Side-chain replacements in a minibinder against a viral dihydrofolate reductase

The target is a dihydrofolate reductase from a viral metagenome, and the binder is a 75-residue miniprotein.

Target sequence: MELIVAFAKNGVIGNNNEIPWHVPEDLIRFKHMTLGQVIVMGRKTFESLPNGPLKNRVHIVLTRAPVISSNTNVVFVNTENLKQTLEQYHKTHKIFVIGGREIYDLLIDYCEVIHITLIDIEPEGDVIFSYDIKYFLRNYMLFYESNLFESTNGGVPYKYYTFYKK

Starting binder sequence: MSEKEEELASFLSKSYFNIVMSLIAKYARGSRENKKDILEYVVEYLKSKGELSSEELFDEAIEALEEWKKELEKR

In silico complex, binder last:
Amino acid sequence: MELIVAFAKNGVIGNNNEIPWHVPEDLIRFKHMTLGQVIVMGRKTFESLPNGPLKNRVHIVLTRAPVISSNTNVVFVNTENLKQTLEQYHKTHKIFVIGGREIYDLLIDYCEVIHITLIDIEPEGDVIFSYDIKYFLRNYMLFYESNLFESTNGGVPYKYYTFYKK
Amino acid sequence: MSEKEEELASFLSKSYFNIVMSLIAKYARGSRENKKDILEYVVEYLKSKGELSSEELFDEAIEALEEWKKELEKR
């Protein structure tokens, strides 16, 4: 599996069920990384998708309560059947873990590639990613680190990292 | 930057260059030799195109990466 996360310099990944920045370049990158593949998320992250399910991607949504879906690209799972469901999709697809924090924490040890967008600001937020860049530098192989760039939206500074499991 | 990275940057806006490099790193699967080969493939692919906008060249770079992925899967 692979993990995709955008987090701020202070570790923030969310505030009041929203992302406290807008970096459209990262959304374009996310699209091209995940298109035609499987994305795994928690219920809160799924419900936060502003236009509902993303086109041309299978959504695996971890939830405690059964949810009836008419969309064949949305699969609801619980903790008892999550692993088996991931194993089946892994036979034919790449699988991307996209959050939130509980889902990252649950699945990070199964991810061989970690894709990070570091948002080089310190926003206010109520959801903090459990890991920082220092953790990945110590425990993973740094394969790619971009230069620092400024978003076309308000000049928000950001950079990319790609880490591979040792 | 290497000469091939500078060539790629000449085709693309800064943001598109940054995205394409991140995707190349993903397809390299931890191999620096593969990263070099993919980068060269994408650059030569873009050189083969006529005069295109930055957005169009970005789309071609994505297509080149998908073609690389398909050829690798056949082997």
């Amino acid at each position: 599996m692979e993990l995709i996360v955008a987090f701020a310099k202070n570790g923030v990944i969310g505030n009041n069920n929203e992302i406290p920045w807008h970096v459209p370049e990262d959304l374009i990158r996310f699209k091209h990384m995940t298109l035609g593949q499987v994305i795994v998320m928690g219920r809160k992250t799924f419900e936060s998708l502003p236009n509902g399910p993303l086109k041309n991607r299978v959504h695996i949504v971890l939830t405690r309560a059964p949810v009836i879906s008419s969309n064949t690209n949305v699969v609801f799972v619980n903790t008892e059947n999550l692993k088996q469901t991931l194993e089946q999709y892994h036979k034919t697809h790449k699988i991307f873990v996209i959050g939130g924090r509980e889902i990252y924490d649950l699945l990070i040890d199964y991810c061989e590639v970690i894709h990070i967008t570091l948002i080089d600001i310190e926003p206010e937020g109520d959801v903090i990613f459990s890991y920082d860049i220092k953790y990945f530098l110590r425990n993973y192989m740094l394969f790619y680190e971009s230069n620092l760039f400024e978003s076309t939206n308000g000049g928000v500074p950001y950079k990319y990292y790609t880490f591979y499991k040792k | 930057m290497s000469e091939k990275e500078e060539e790629l940057a000449s085709f693309l806006s800064k943001s598109y260059f940054n995205i394409v490099m991140s995707l190349i790193a993903k397809y390299a699967r931890g191999s620096r030799e593969n990263k070099k080969d993919i980068l060269e493939y994408v650059v030569e692919y873009l050189k083969s195109k006529g005069e295109l906008s930055s957005e169009e060249l970005f789309d071609e770079a994505i297509e080149a990466l998908e073609e690389w992925k398909k050829e690798l899967e056949k082997r």

Every structure and every effect on binding described here is a computational prediction, not a measurement.

1. Upon the replacement L72F, the complex with the target is predicted to form more readily. Position 72 lies in the binder's fourth helix, where neither leucine nor phenylalanine makes lasting contact with the target. The larger ring may improve the binder's own packing, but the contacts offer no explanation. This candidate becomes the best design so far.

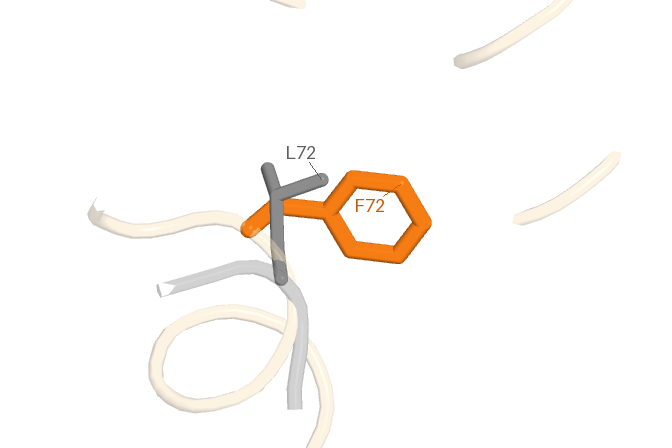
The L72F site, with the old side chain in gray and the new one in orange; target residues, blue in these close-ups, are too distant to appear. Each close-up shows one of several predicted models, with close polar atoms joined by dashes; the text follows the consensus of the predictions, so the two can differ.

2. With S22D and G30L in place, the binder is predicted to fall far short of the best design so far, and no reliable bound arrangement emerges. Binder S22, in the second helix, hydrogen-bonds to target R29 and rests against target Y160, while binder G30, in the following loop, makes a backbone hydrogen bond to target Y164. Aspartate might pair with the arginine, but a charge is costly to bury, and leucine restricts a backbone that glycine leaves flexible. Either could be responsible, and neither is kept.

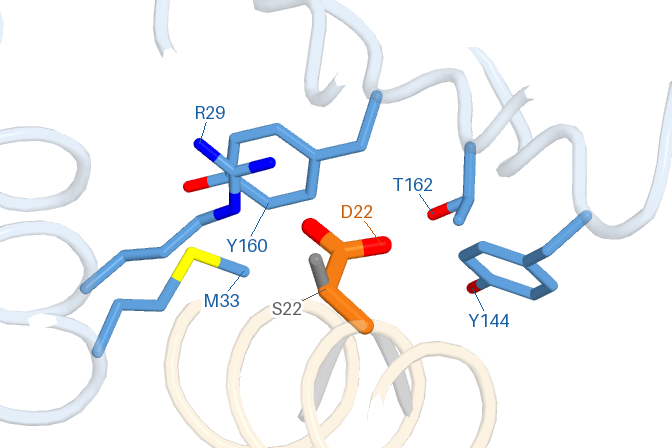
S22D, superposed on the earlier design's pose, with target R29, M33, Y144 and Y160.

3. The variant carrying K26Y and Y41E is judged the better binder in the prediction. In the second helix, tyrosine keeps the lysine's contacts with target M33, F96 and H115, although backbone hydrogen bonds from binder positions 25 and 26 to target Y164 disappear. An aromatic ring plausibly suits this largely nonpolar patch better than a charged chain. Position 41, in the third helix, stays clear of the target. Elsewhere, binder S15 and N18 gain hydrogen bonds to target E25 and Y158, respectively, and binder F17 reaches target F149. The two replacements cannot be credited separately, and both are carried forward.

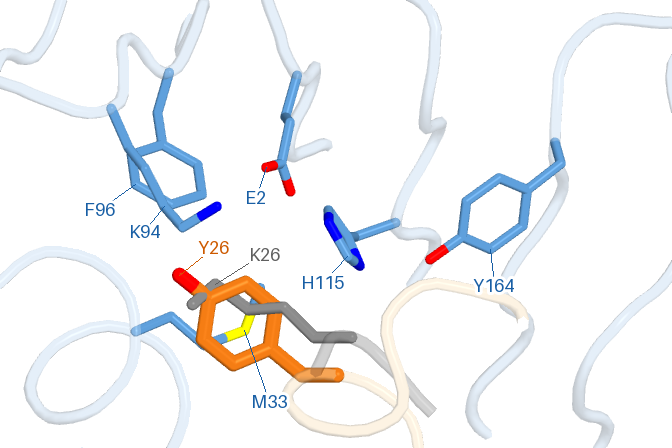
K26Y among target M33, K94, F96, H115 and Y164.

4. Upon I19V, the modelled complex forms about as readily as that of the best design so far. Isoleucine at this second-helix position touches target E25, I28 and R29. Valine, one carbon shorter, keeps E25 and R29 but no longer reaches I28, which suggests that this contact is dispensable here. The replacement is not adopted.

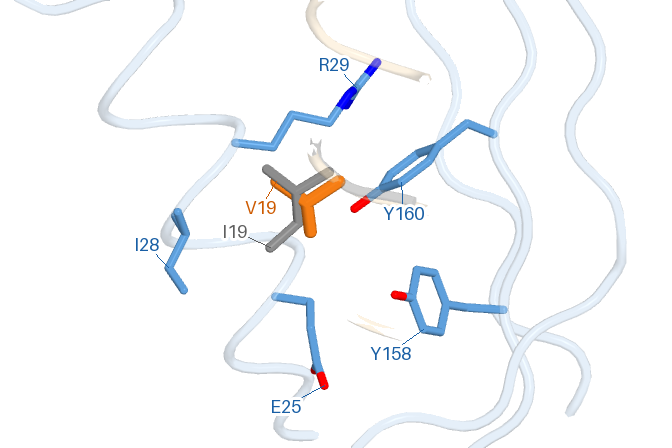
I19V beside target E25, I28 and R29.

5. With N34E in place, the binder is expected to underperform the best design so far. Neither side chain at this third-helix position engages the target, so the contacts leave the loss unexplained. N34 stays.

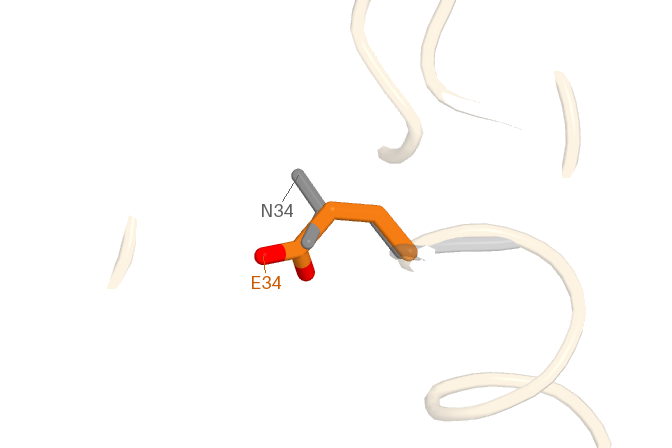
The N34E site, with no target residue near enough to be drawn.

6. For the Y45F variant, predicted binding is far worse. The replacement removes only a hydroxyl group, at a third-helix position that has no persistent contact with the target either way. Yet binder K14 loses target F149, and binder S15 loses both its contact and its hydrogen bond with target E25, while binder S22 settles against target R29. The effect seems indirect, perhaps a shift in how the second helix is presented. The candidate is set aside.

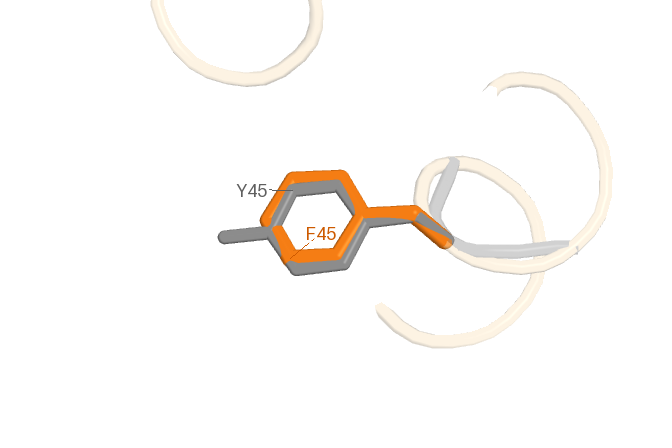
The Y45F site, with no target residue within drawing range.

7. Upon K49F, the complex is predicted to form far less readily, and the binder cannot be placed on the target with any certainty. Binder K49, in the third helix, has no regular partner on the target, so no lost contact accounts for this. Exchanging a charged chain for a hydrophobic ring may disturb the binder itself. The lysine is retained.

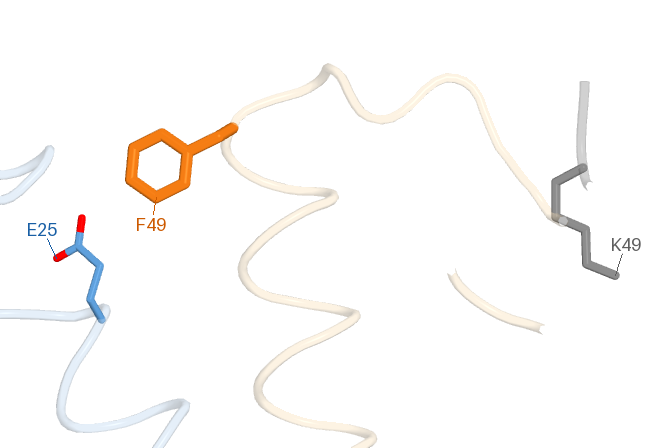
K49F, superposed on the earlier design's pose, with target E25.

8. With G30A in place, the binder appears in the prediction to lag far behind the best design so far, with no dependable binding position. The loop glycine hydrogen-bonds through its backbone to target Y164. Even a methyl group may crowd this approach or disfavor the backbone angles the turn requires. That reading also fits the earlier candidate containing G30L. The glycine remains.

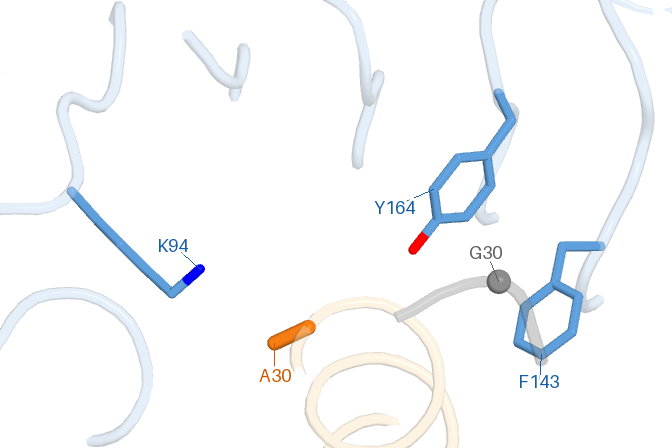
G30A, superposed on the earlier design's pose, with target K94, F143 and Y164.

9. The A28S variant is computed to bind less well than the best design so far. Both side chains, at the end of the second helix, touch target F143, and a new hydrogen bond from binder E73 to target Q37 does not make up the difference. A methyl group probably suits the aromatic ring better than a hydroxyl does, and alanine also favors a helix more than serine. A28 is kept.

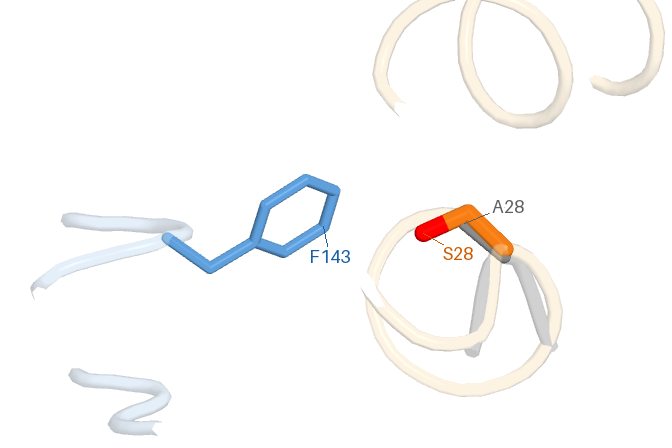
A28S against target F143.

10. Upon V43L and K49F together, the complex is expected to form far less readily, and its geometry is uncertain. Both positions lie in the third helix and have no sustained target contact in the best design so far. K49F alone behaves similarly, so V43L provides no evident rescue and its own effect is unknown. Neither is carried forward.

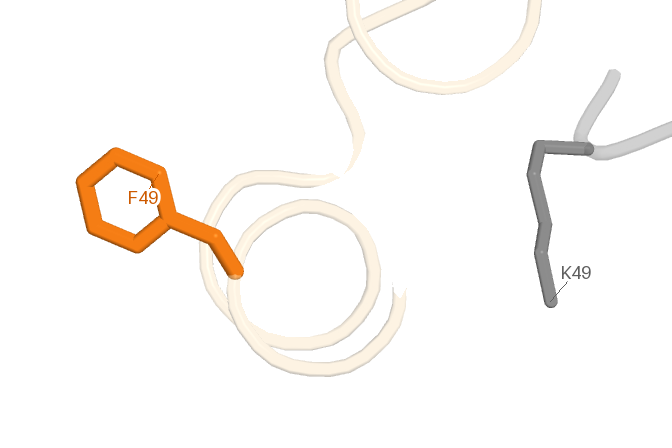
K49F from the V43L and K49F candidate, superposed on the earlier design's pose, with no target residue near enough to be drawn.

11. With I19V and K49F in place, the binder is predicted to underperform the best design so far by a wide margin, and no trustworthy complex is obtained. Shortening binder I19, which meets target E25, I28 and R29, is about neutral alone, so K49F is the likelier cause. The pair is discarded.

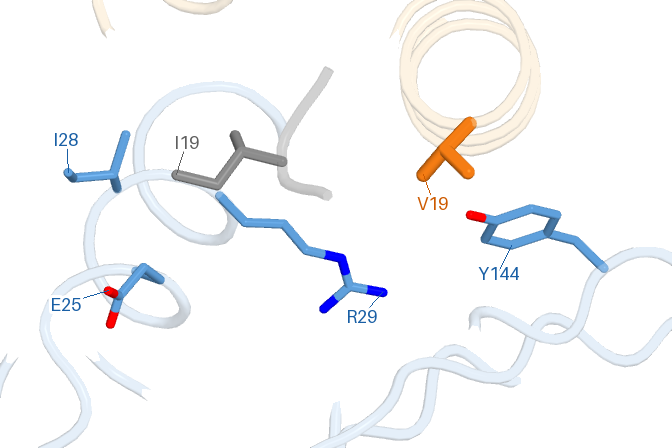
I19V from the I19V and K49F candidate, superposed on the earlier design's pose, with target E25, I28, R29 and Y144.

12. The S22N variant is judged a weaker binder in the model. Asparagine preserves the serine's hydrogen bond to target R29 and its contact with target Y160, and also presses against R29. More contact therefore brings no benefit here. The site may have room only for a small polar group, which would also fit the candidate containing S22D. Serine stays.

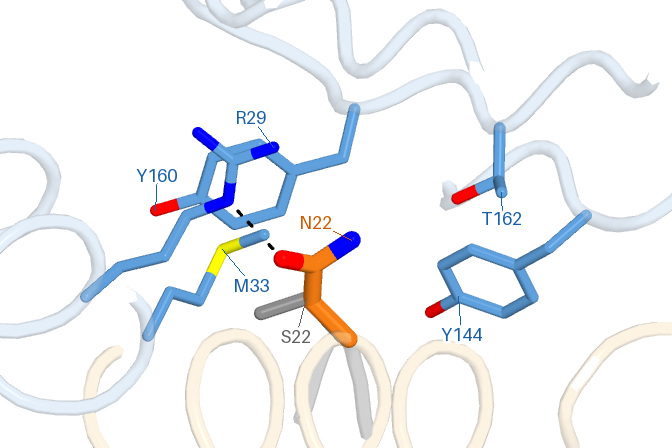
S22N beside target R29, M33, Y144 and Y160.

13. Upon K14I and A25G, the complex is predicted to form far less readily, with no well-defined docking arrangement. Both sites are in the second helix, where binder K14 lies against target F149 and binder A25 against target Y144. Glycine removes the contacting methyl group and tends to loosen helices, while isoleucine puts a branched chain in place of a flexible one. Their effects cannot be separated, and both are dropped.

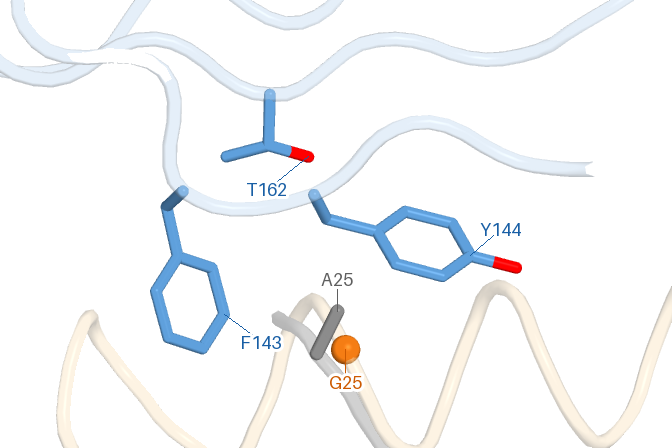
A25G from the K14I and A25G candidate, superposed on the earlier design's pose, with target F143, Y144 and T162.

14. With I19E and R32Q in place, the binder is expected to fall well below the best design so far. Glutamate at position 19 gains hydrogen bonds to target Y158 and Y160, but gives up target I28 and R29 and brings a negative charge beside target E25. In the third helix, glutamine still touches target F143 and bonds to its backbone, but loses the arginine's bond to the backbone of target L142. Binder Y27 and E66 gain contact with target H32, while binder S15 loses target E25 and binder F58 loses target I28. Charge repulsion and the lost backbone bond are both plausible causes, and neither replacement is kept.

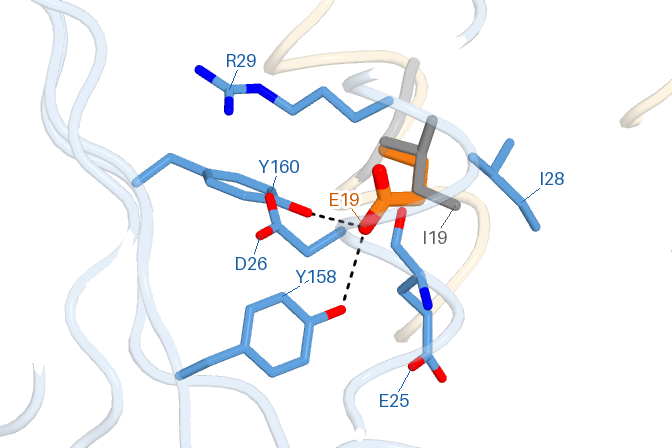
I19E among target E25, I28, R29, Y158 and Y160.

15. The variant combining K14E, I19V and Y45F is predicted to bind better than the best design so far. Glutamate keeps the lysine's contact with target F149, valine again touches target E25 and R29, and position 45 remains off the interface. Binder S15 gains hydrogen bonds to target Y158 as binder N18 loses its own, and binder Y16 reaches target E25. Binder R29 no longer sits near the like-charged target K94, although binder I62 loses target H32. Since I19V alone is about neutral and Y45F alone is strongly unfavorable, the replacements may depend on one another. K14E is never tested alone and cannot be given the credit. All three are retained.

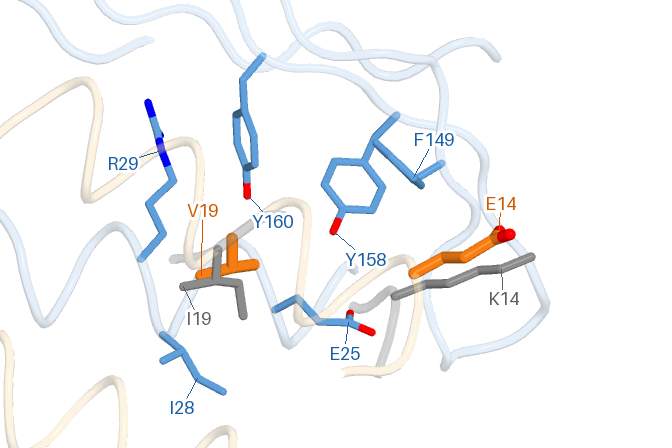
I19V and K14E with target E25, I28, R29, F149, Y158 and Y160.

This last candidate is the best overall. It carries K14E, I19V, K26Y, Y41E, Y45F and L72F, its interface is modelled with confidence, and its predicted binding is far better than that of the starting design.

Final binder sequence: MSEKEEELASFLSESYFNVVMSLIAYYARGSRENKKDILEEVVEFLKSKGELSSEELFDEAIEALEEWKKEFEKR

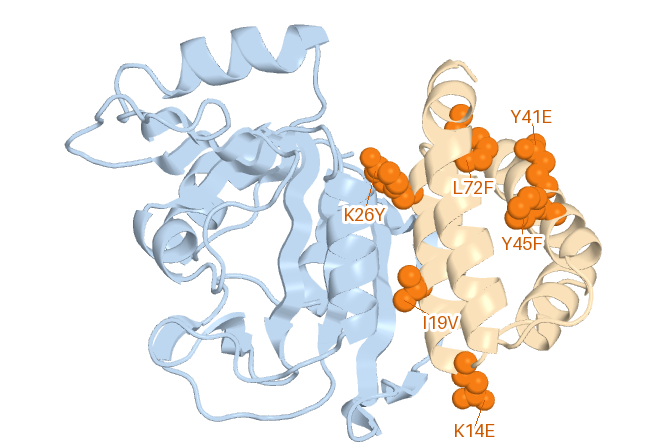
The whole final complex, with the target in pale blue, the binder in pale orange and the side chains that differ from the start as orange spheres.

The predictions favor a binder whose second helix carries most of the interface. Binder E14, F17 and N18 gather at target F149, M21 and A25 cover target Y144, L23 meets target R29, H32 and M33, and Y26 lies against target M33, F96 and H115 while hydrogen-bonding to target K94. Binder S15 bonds to target E25 and Y158. From the third helix, binder R32 and K35 flank target F143. From the fourth, binder F58 and I62 cover target I28, and binder E66 joins Y27 of the second helix in bonding to target H32.

The favored side chains are often small: serine at binder position 22 for target R29, alanine at 28 for target F143, and glycine at 30 for the backbone bond to target Y164. Position 19 accepts isoleucine or valine. The predictions argue against enlarging positions 22 or 30, making position 28 polar, or introducing N34E or K49F. Glutamate at 19 and glycine at 25 are also suspect, though each is tested only alongside another replacement. Positions away from the target matter as well, and as Y45F suggests, their predicted effect can depend on the rest of the sequence.